This site on a DUF192 domain-containing protein from an unclassified Desulfotomaculum posed a mixed chemical problem. Its strands and loops set hydrophobic side chains among charged ones and exposed backbone, so a nanobody had to cover greasy surface while still satisfying the polar groups beside it. All structures here were modelled, and every effect on binding was a computed judgement of the interface rather than a measurement.

Target: MYYLLIDPAKKTVLAENLQIASNPLQRMSGLLGKNYLPYGEGLLLVPCNSIHTFFMRFPIDILFLDRFYKVLRIVENLQPYRLALHLKAFQTVELPAGTVCKLNTEVGSNLTLLKN

Starting nanobody: QVQLQESGGGLVQAGGSLRLSCAASGNVSSINYMGWYRQAPGKERELVASITEIGSTNYADSVKGRFTISRDNAKNTVYLQMNSLKPEDTAVYYCAAGVVRRVSSSSLDYEIKDYWGQGTQVTVSS

Backbone model:
């Protein structure tokens, strides 16, 4: 099932084919094995307050969210073999690197998840 | 087009409660989310609460635990139950409805259009 992730205030769409990783295996696998993440795709890990990029082949943008999809922390262009966390986050979004910069997504933004 | 009609505002003592209603009409099947925003004098309009077509909700930090948004899909109506009101909640409350539509085959090429009600005044006296 795919979801649409939007920022209503900025009138931007962050992802149109967002997948949700909610079971432990999906969260652990993440984006492993992929060569890239196409523009418009993404992964929501829930629950999740930390991620790693070990064994990944490409950088990503990370949004740490509270349970109501408020952006708590942004990590742009996180390179492979790195760690990132935010202790107050309930869930985490992984997006193609450069998405945040292109869309000017900000900490404090209230995002909305819609079925697609 | 979507039209929004708000009701339920008024004057209330601090600690009191109010329930706002917003009825949507027109092209209601296109609505992806509805919500409430507020604007106090001299301040920017801010999100109070929103609810999606699947019932997912967002709340501003300042109202969490005190305000509840709900939706009656049969009536295309959204409600904001405001409890434990404080003088700082005094503002004009606007209902909003958002429509998200794809405008081309290109990735992420969407139009997000907001429709707004006329606003209803909520005044909380100390």
């Amino acid at each position: 099932m795919y979801y649409l992730l939007i920022d209503p205030a900025k009138k931007t769409v962050l992802a149109e084919n967002l997948q949700i990783a909610s079971n432990p295996l999906q969260r652990m696998s993440g984006l492993l094995g992929k060569n890239y993440l196409p523009y418009g795709e993404g992964l929501l890990l829930v629950p999740c307050n930390s991620i790693h990029t070990f064994f990944m082949r490409f950088p990503i943008d990370i949004l740490f969210l509270d349970r109501f999809y408020k952006v708590l922390r942004i990590v742009e262009n996180l390179q492979p073999y790195r760690l990132a966390l935010h202790l107050k986050a309930f869930q985490t979004v992984e997006l193609p690197a450069g998405t945040v910069c292109k869309l000017n997504t900000e900490v404090g933004s209230n995002l909305t998840l819609l079925k697609n | 087009q979507v039209q929004l009609q708000e009701s339920g505002g008024g004057l209330v003592q601090a600690g009191g409660s109010l329930r706002l209603s917003c009825a949507a009409s027109g092209n209601v099947s296109s609505i992806n989310y509805m919500g409430w925003y507020r604007q106090a004098p001299g301040k920017e309009r801010e999100l109070v609460a929103s609810i999606t077509e699947i019932g997912s909700t967002n709340y501003a930090d300042s109202v969490k635990g005190r305000f509840t948004i709900s939706r009656d899909n049969a009536k295309n109506t959204v409600y904001l139950q405001m409890n434990s009101l404080k003088p700082e909640d005094t503002a004009v409350y606007y209902c909003a409805a958002g429509v998200v539509r794809r405008v081309s085959s290109s990735s992420l090429d969407y139009e997000i259009k907001d429709y707004w009600g006329q606003g209803t005044q909520v005044t909380v006296s100390s």

Numbering runs sequentially along each chain, not by an antibody scheme. Every mutation was made in the nanobody, and "the parent" means the best design at that point.

## Step 1: Y110R

Tyr110 in CDR3 lay against the target's Leu4, Val13 and Glu16, and hydrogen-bonded to that glutamate. Replacing it with arginine brought a large predicted loss.

Arg110 reached the same residues but bonded to target Asn116 instead. The binder's Arg102 lost its salt bridge to Glu16, Leu108 slipped off target Val13 and Leu14, and the binder's Asp109 came close to the like-charged Glu16. The aromatic ring probably organised this whole stretch of loop.

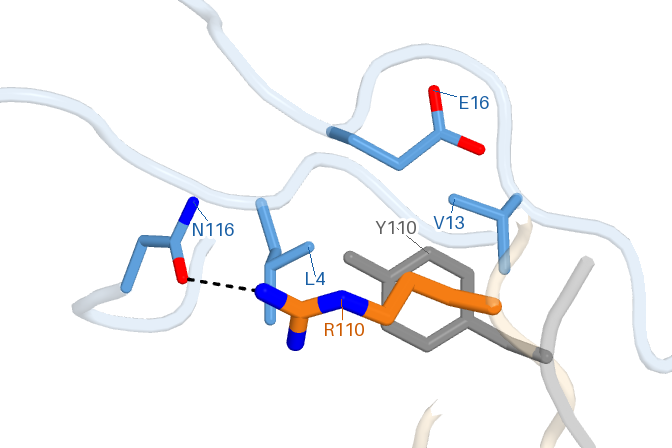
Y110R, with the old side chain in gray, the new one in orange, and target Leu4, Val13, Glu16 and Asn116 in blue. Only one of the repeated predictions is pictured each time, with dashes for its possible hydrogen bonds; the description keeps to bonds found in a majority of the models.

## Step 2: L108R

Leu108 in CDR3 nestled among target Val13, Leu14, Ala15, Glu16, Tyr39 and Gly40, its backbone hydrogen-bonded to Glu16. The arginine variant ranked lower than the parent.

Arg108 formed a salt bridge with Glu16 and bonded to the Tyr39 backbone, but most of the packing disappeared, as did Arg102's salt bridge. It apparently gave up nonpolar contact just to exchange one ion pair for another.

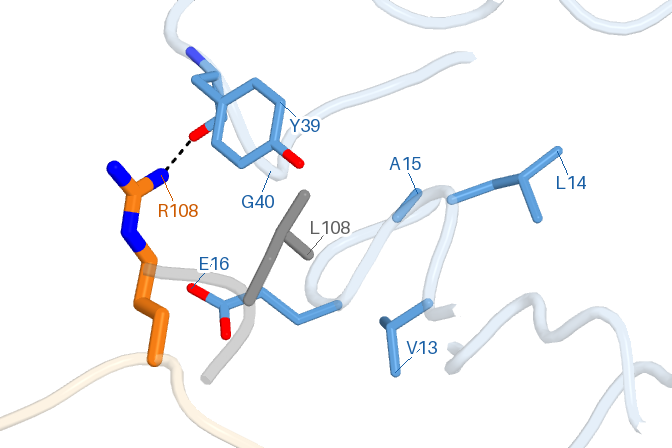
L108R beside target Val13 through Glu16, Tyr39 and Gly40.

## Step 3: L108G

The same leucine was changed to glycine, removing the side chain from that patch. This scored below the parent.

Gly108 only grazed target Glu16, and Arg102 again lost its salt bridge. A new contact between binder Tyr59 and target Phe68 did not compensate. Lost packing and a floppier loop were the likely costs.

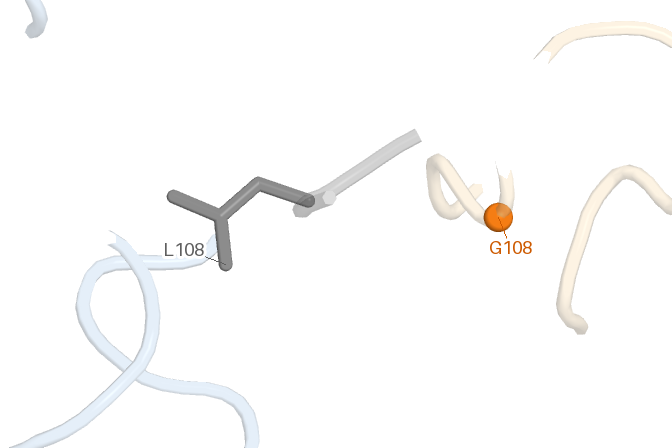
L108G, with the old binder overlaid on the new pose and no target residue near enough to draw.

## Step 4: T52N and L108P

Thr52 in CDR2, which touched target Leu114, became asparagine, while Leu108, in its patch around target Val13, became proline. Together they were expected to hurt binding.

Asn52 hydrogen-bonded to target Thr112 and the Leu113 backbone, and neighbouring Glu53 engaged target Leu114 and Lys115. Pro108, however, touched only Glu16. Losing the leucine plausibly outweighed the CDR2 additions, though neither mutation was tested alone.

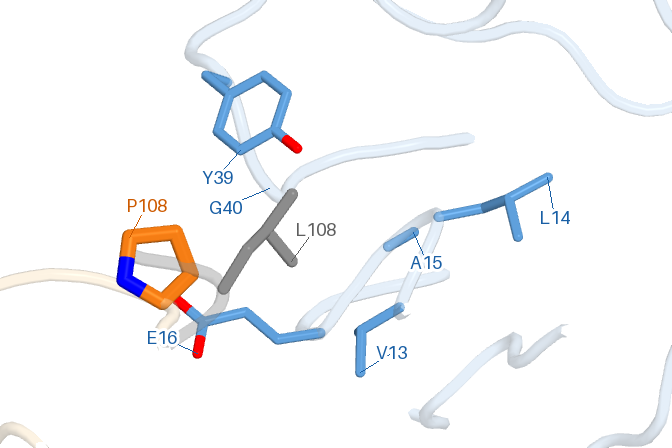
L108P with target Val13 through Glu16, Tyr39 and Gly40.

## Step 5: N58H

Asn58 in CDR2 hydrogen-bonded to the backbone of target Phe68 and Leu111. Histidine ranked about level, so the starting design remained the parent.

His58 gave up those bonds to lean on and bond with target Asn110, which the binder's framework Leu47 no longer touched. It looked like an even trade.

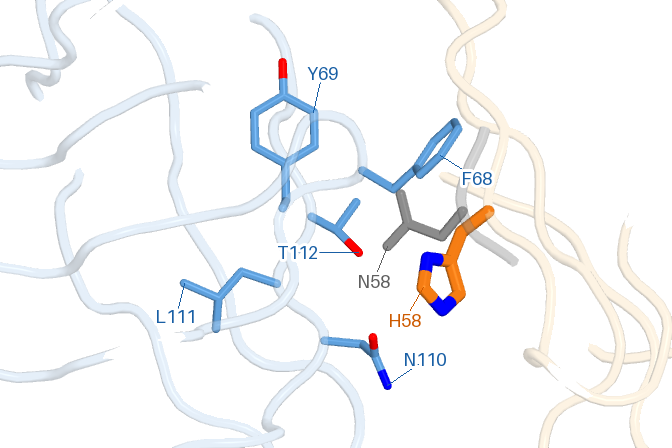
N58H near target Phe68, Asn110 and Leu111.

## Step 6: T57L

Thr57 in CDR2 made only glancing contact with target Phe68. Leucine there gave a predicted gain and was carried forward.

Leu57 rested against the Phe68 ring. Elsewhere in CDR2, Thr52 gained a hydrogen bond to the target's Leu113 backbone, and Ile54 reached target Tyr3 and Leu113. Leucine suits an aromatic neighbour, but the benefit may have come mainly from the loop settling differently once the β-branched threonine was gone.

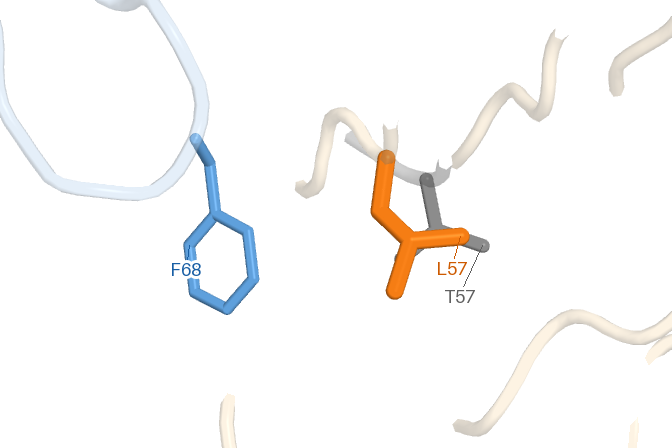
T57L next to target Phe68.

## Step 7: N58F

Asn58, now bonded to target Thr112 as well as the Phe68 and Leu111 backbone, was replaced by phenylalanine. The design ranked lower than its new parent.

Phe58 lay against target Asn110 without hydrogen bonding, and binder Leu47 lost its contact there. Thr52's backbone bond and Ile54's contact with target Tyr3 also vanished. A bulky ring with no polar group probably disturbed the seating of CDR2.

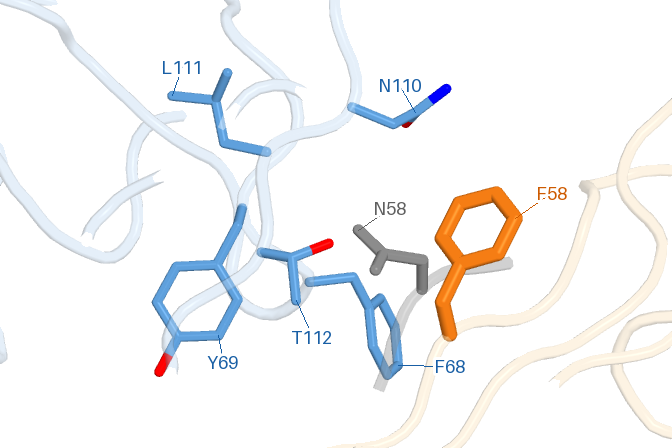
N58F among target Phe68, Asn110, Leu111 and Thr112.

## Step 8: T52S

Thr52 bonded to the target's Leu113 backbone and touched Leu114. Trimming it to serine scored above the parent, and the mutation was kept.

Ser52 retained the bond but let go of Leu114. The binder's Glu53 and Ser56 gained hydrogen bonds to the backbone of target Lys115 and Leu113, respectively. Removing a methyl group seemingly let CDR2 fit more closely along this strand.

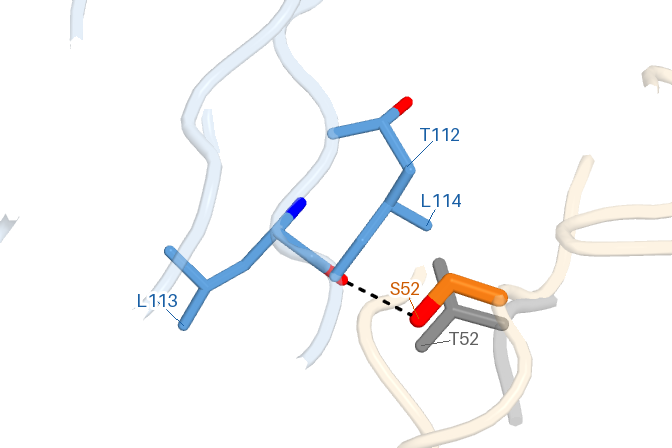
T52S alongside target Thr112, Leu113 and Leu114.

## Step 9: E53D and S56A

Glu53, which touched target Lys115 and bonded to its backbone, became aspartate. Ser56, which touched target Tyr69 and Leu113 and bonded to the latter's backbone, became alanine. The pair ranked higher and became the parent.

Asp53 kept its hold on Lys115 and added contact with Leu114, as did Tyr33 in CDR1. Ala56 touched only Tyr69, while binder Ile54 lost target Leu114 and Asn58 lost target Asn110 and Thr112. The shorter acid may have fitted better, but these mixed changes did not clearly explain the gain, and neither mutation could be credited alone.

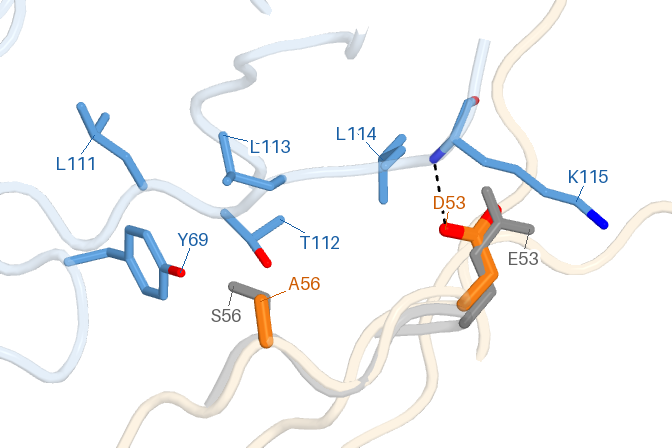
E53D and S56A with target Tyr69 and Leu111 through Lys115.

## Step 10: N58G and R102K

Asn58, still bonded to the target's Phe68 and Leu111 backbone, became glycine, and Arg102 in CDR3, paired with target Glu16, became lysine. The prediction hardly moved, and the parent stayed.

Lys102 preserved the salt bridge. Gly58 merely brushed Phe68, while binder Ser107 gained a bond to the target's Tyr39 backbone. The asparagine's bonds appeared dispensable, unless the other changes masked their loss.

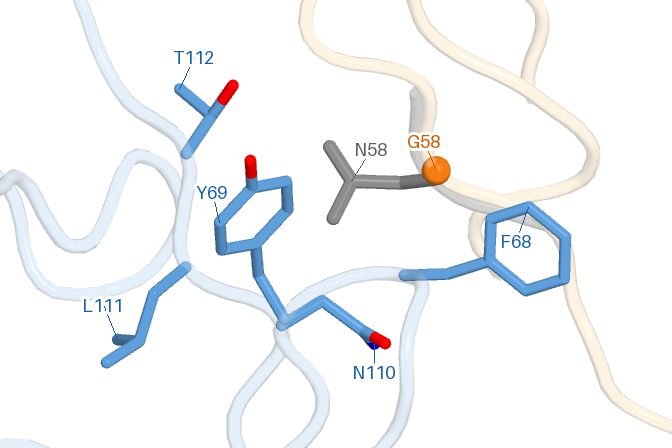
N58G near target Phe68, Tyr69 and Leu111.

## Step 11: D53S and R102K

Here serine replaced Asp53, which touched target Leu114 and Lys115 and bonded to the Lys115 backbone, while lysine again replaced Arg102 opposite target Glu16. The combination scored about even with the parent and was not kept.

Ser53 had little contact left, but binder Ile54 took over from Tyr33 against Leu114, perhaps compensating. Lysine again maintained the salt bridge, suggesting that either positive side chain could serve.

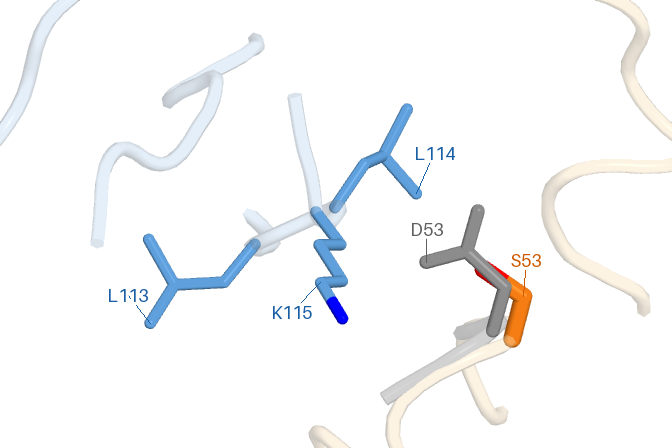
D53S beside target Leu113, Leu114 and Lys115.

## Step 12: L108I

Leu108, still set between target Val13 through Glu16 and the Tyr39 loop, was swapped for its isomer isoleucine. There was no clear predicted gain or loss, so leucine stayed.

Ile108 touched only Glu16 and Tyr39 and lacked the backbone hydrogen bond, so its own contacts did not explain the tolerance. Unlike with arginine or glycine, however, Arg102's salt bridge survived. A sizeable aliphatic side chain may have mattered more than its exact contacts.

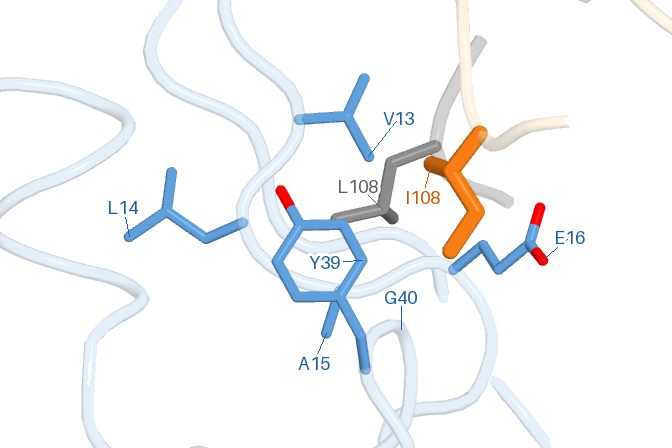
L108I with target Val13 through Glu16, Tyr39 and Gly40.

## Step 13: L57K

Leu57, resting on target Phe68, was changed to lysine. The variant ranked alongside the parent without replacing it.

Lys57 only skimmed target Phe68 and Tyr69, yet the other CDR2 contacts held. This suggested that the earlier gain at this position owed more to loop placement than to direct packing on Phe68.

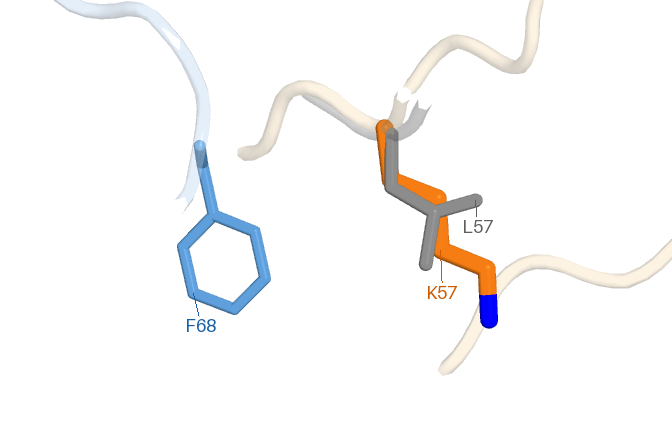
L57K next to target Phe68.

## Step 14: I112N

Ile112 in CDR3 lay against target Ile6, Lys11 and Thr12. Asparagine was expected neither to help nor to hurt, and was not adopted.

Asn112 retained only the Lys11 contact, so the isoleucine's hydrophobic packing probably contributed little.

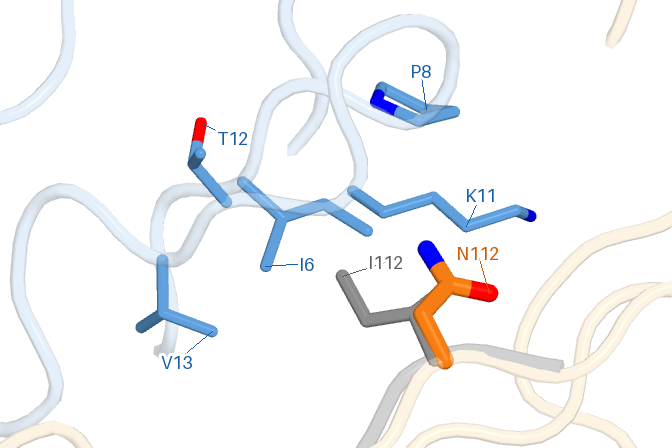
I112N near target Ile6, Lys11 and Thr12.

## Step 15: A56V

Ala56 in CDR2, in contact with target Tyr69, was enlarged to valine. It scored about the same as the parent, which was retained.

Val56 reached target Thr112 and Leu113 as well as Tyr69. There seemed to be room for a larger group, but filling it brought no predicted benefit.

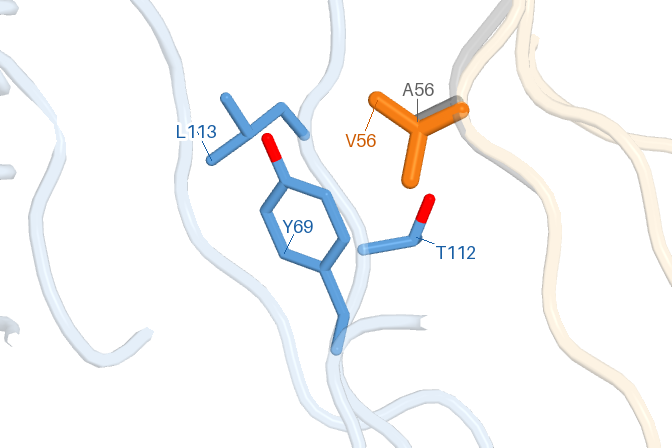
A56V among target Tyr69, Thr112 and Leu113.

## What the predictions favored

The best design came from step 9 and ranked far higher than the start, with a confidently predicted interface. It carried T52S, E53D, S56A and T57L, all in CDR2.

Final nanobody: QVQLQESGGGLVQAGGSLRLSCAASGNVSSINYMGWYRQAPGKERELVASISDIGALNYADSVKGRFTISRDNAKNTVYLQMNSLKPEDTAVYYCAAGVVRRVSSSSLDYEIKDYWGQGTQVTVSS

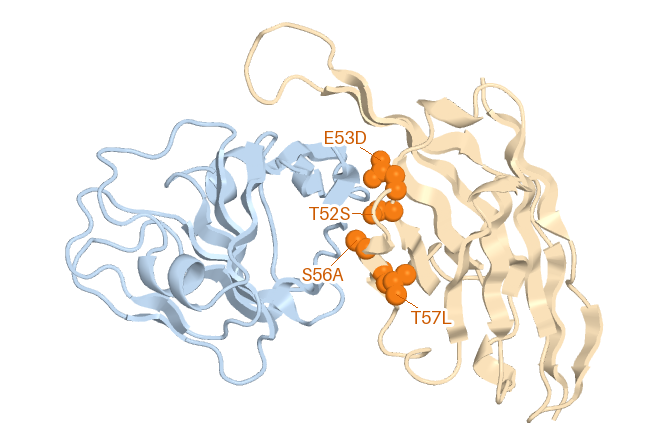
The whole final complex, with the target in pale blue, the binder in pale orange and side chains that differ from the start as orange spheres.

In CDR3, the predictions favored tyrosine at 110 against target Leu4, Val13 and Glu16, leucine or isoleucine at 108, and a positive residue at 102 to pair with Glu16. Position 112 was more forgiving. The framework's Asp61 and Lys64 and CDR3's Asp114 formed modelled salt bridges with target Lys70, Asp66 and Lys11, respectively, but were never tested.

In CDR2, they favored a close fit along target Leu113 to Lys115, with a small hydroxyl side chain at 52, aspartate at 53 combined with alanine or valine at 56, and leucine or lysine at 57. Position 58 accepted asparagine or histidine, and glycine in a paired change. The choices to avoid were phenylalanine at 58, glycine and probably proline at 108, and arginine at 108 or especially 110, however inviting the charge on target Glu16 looked.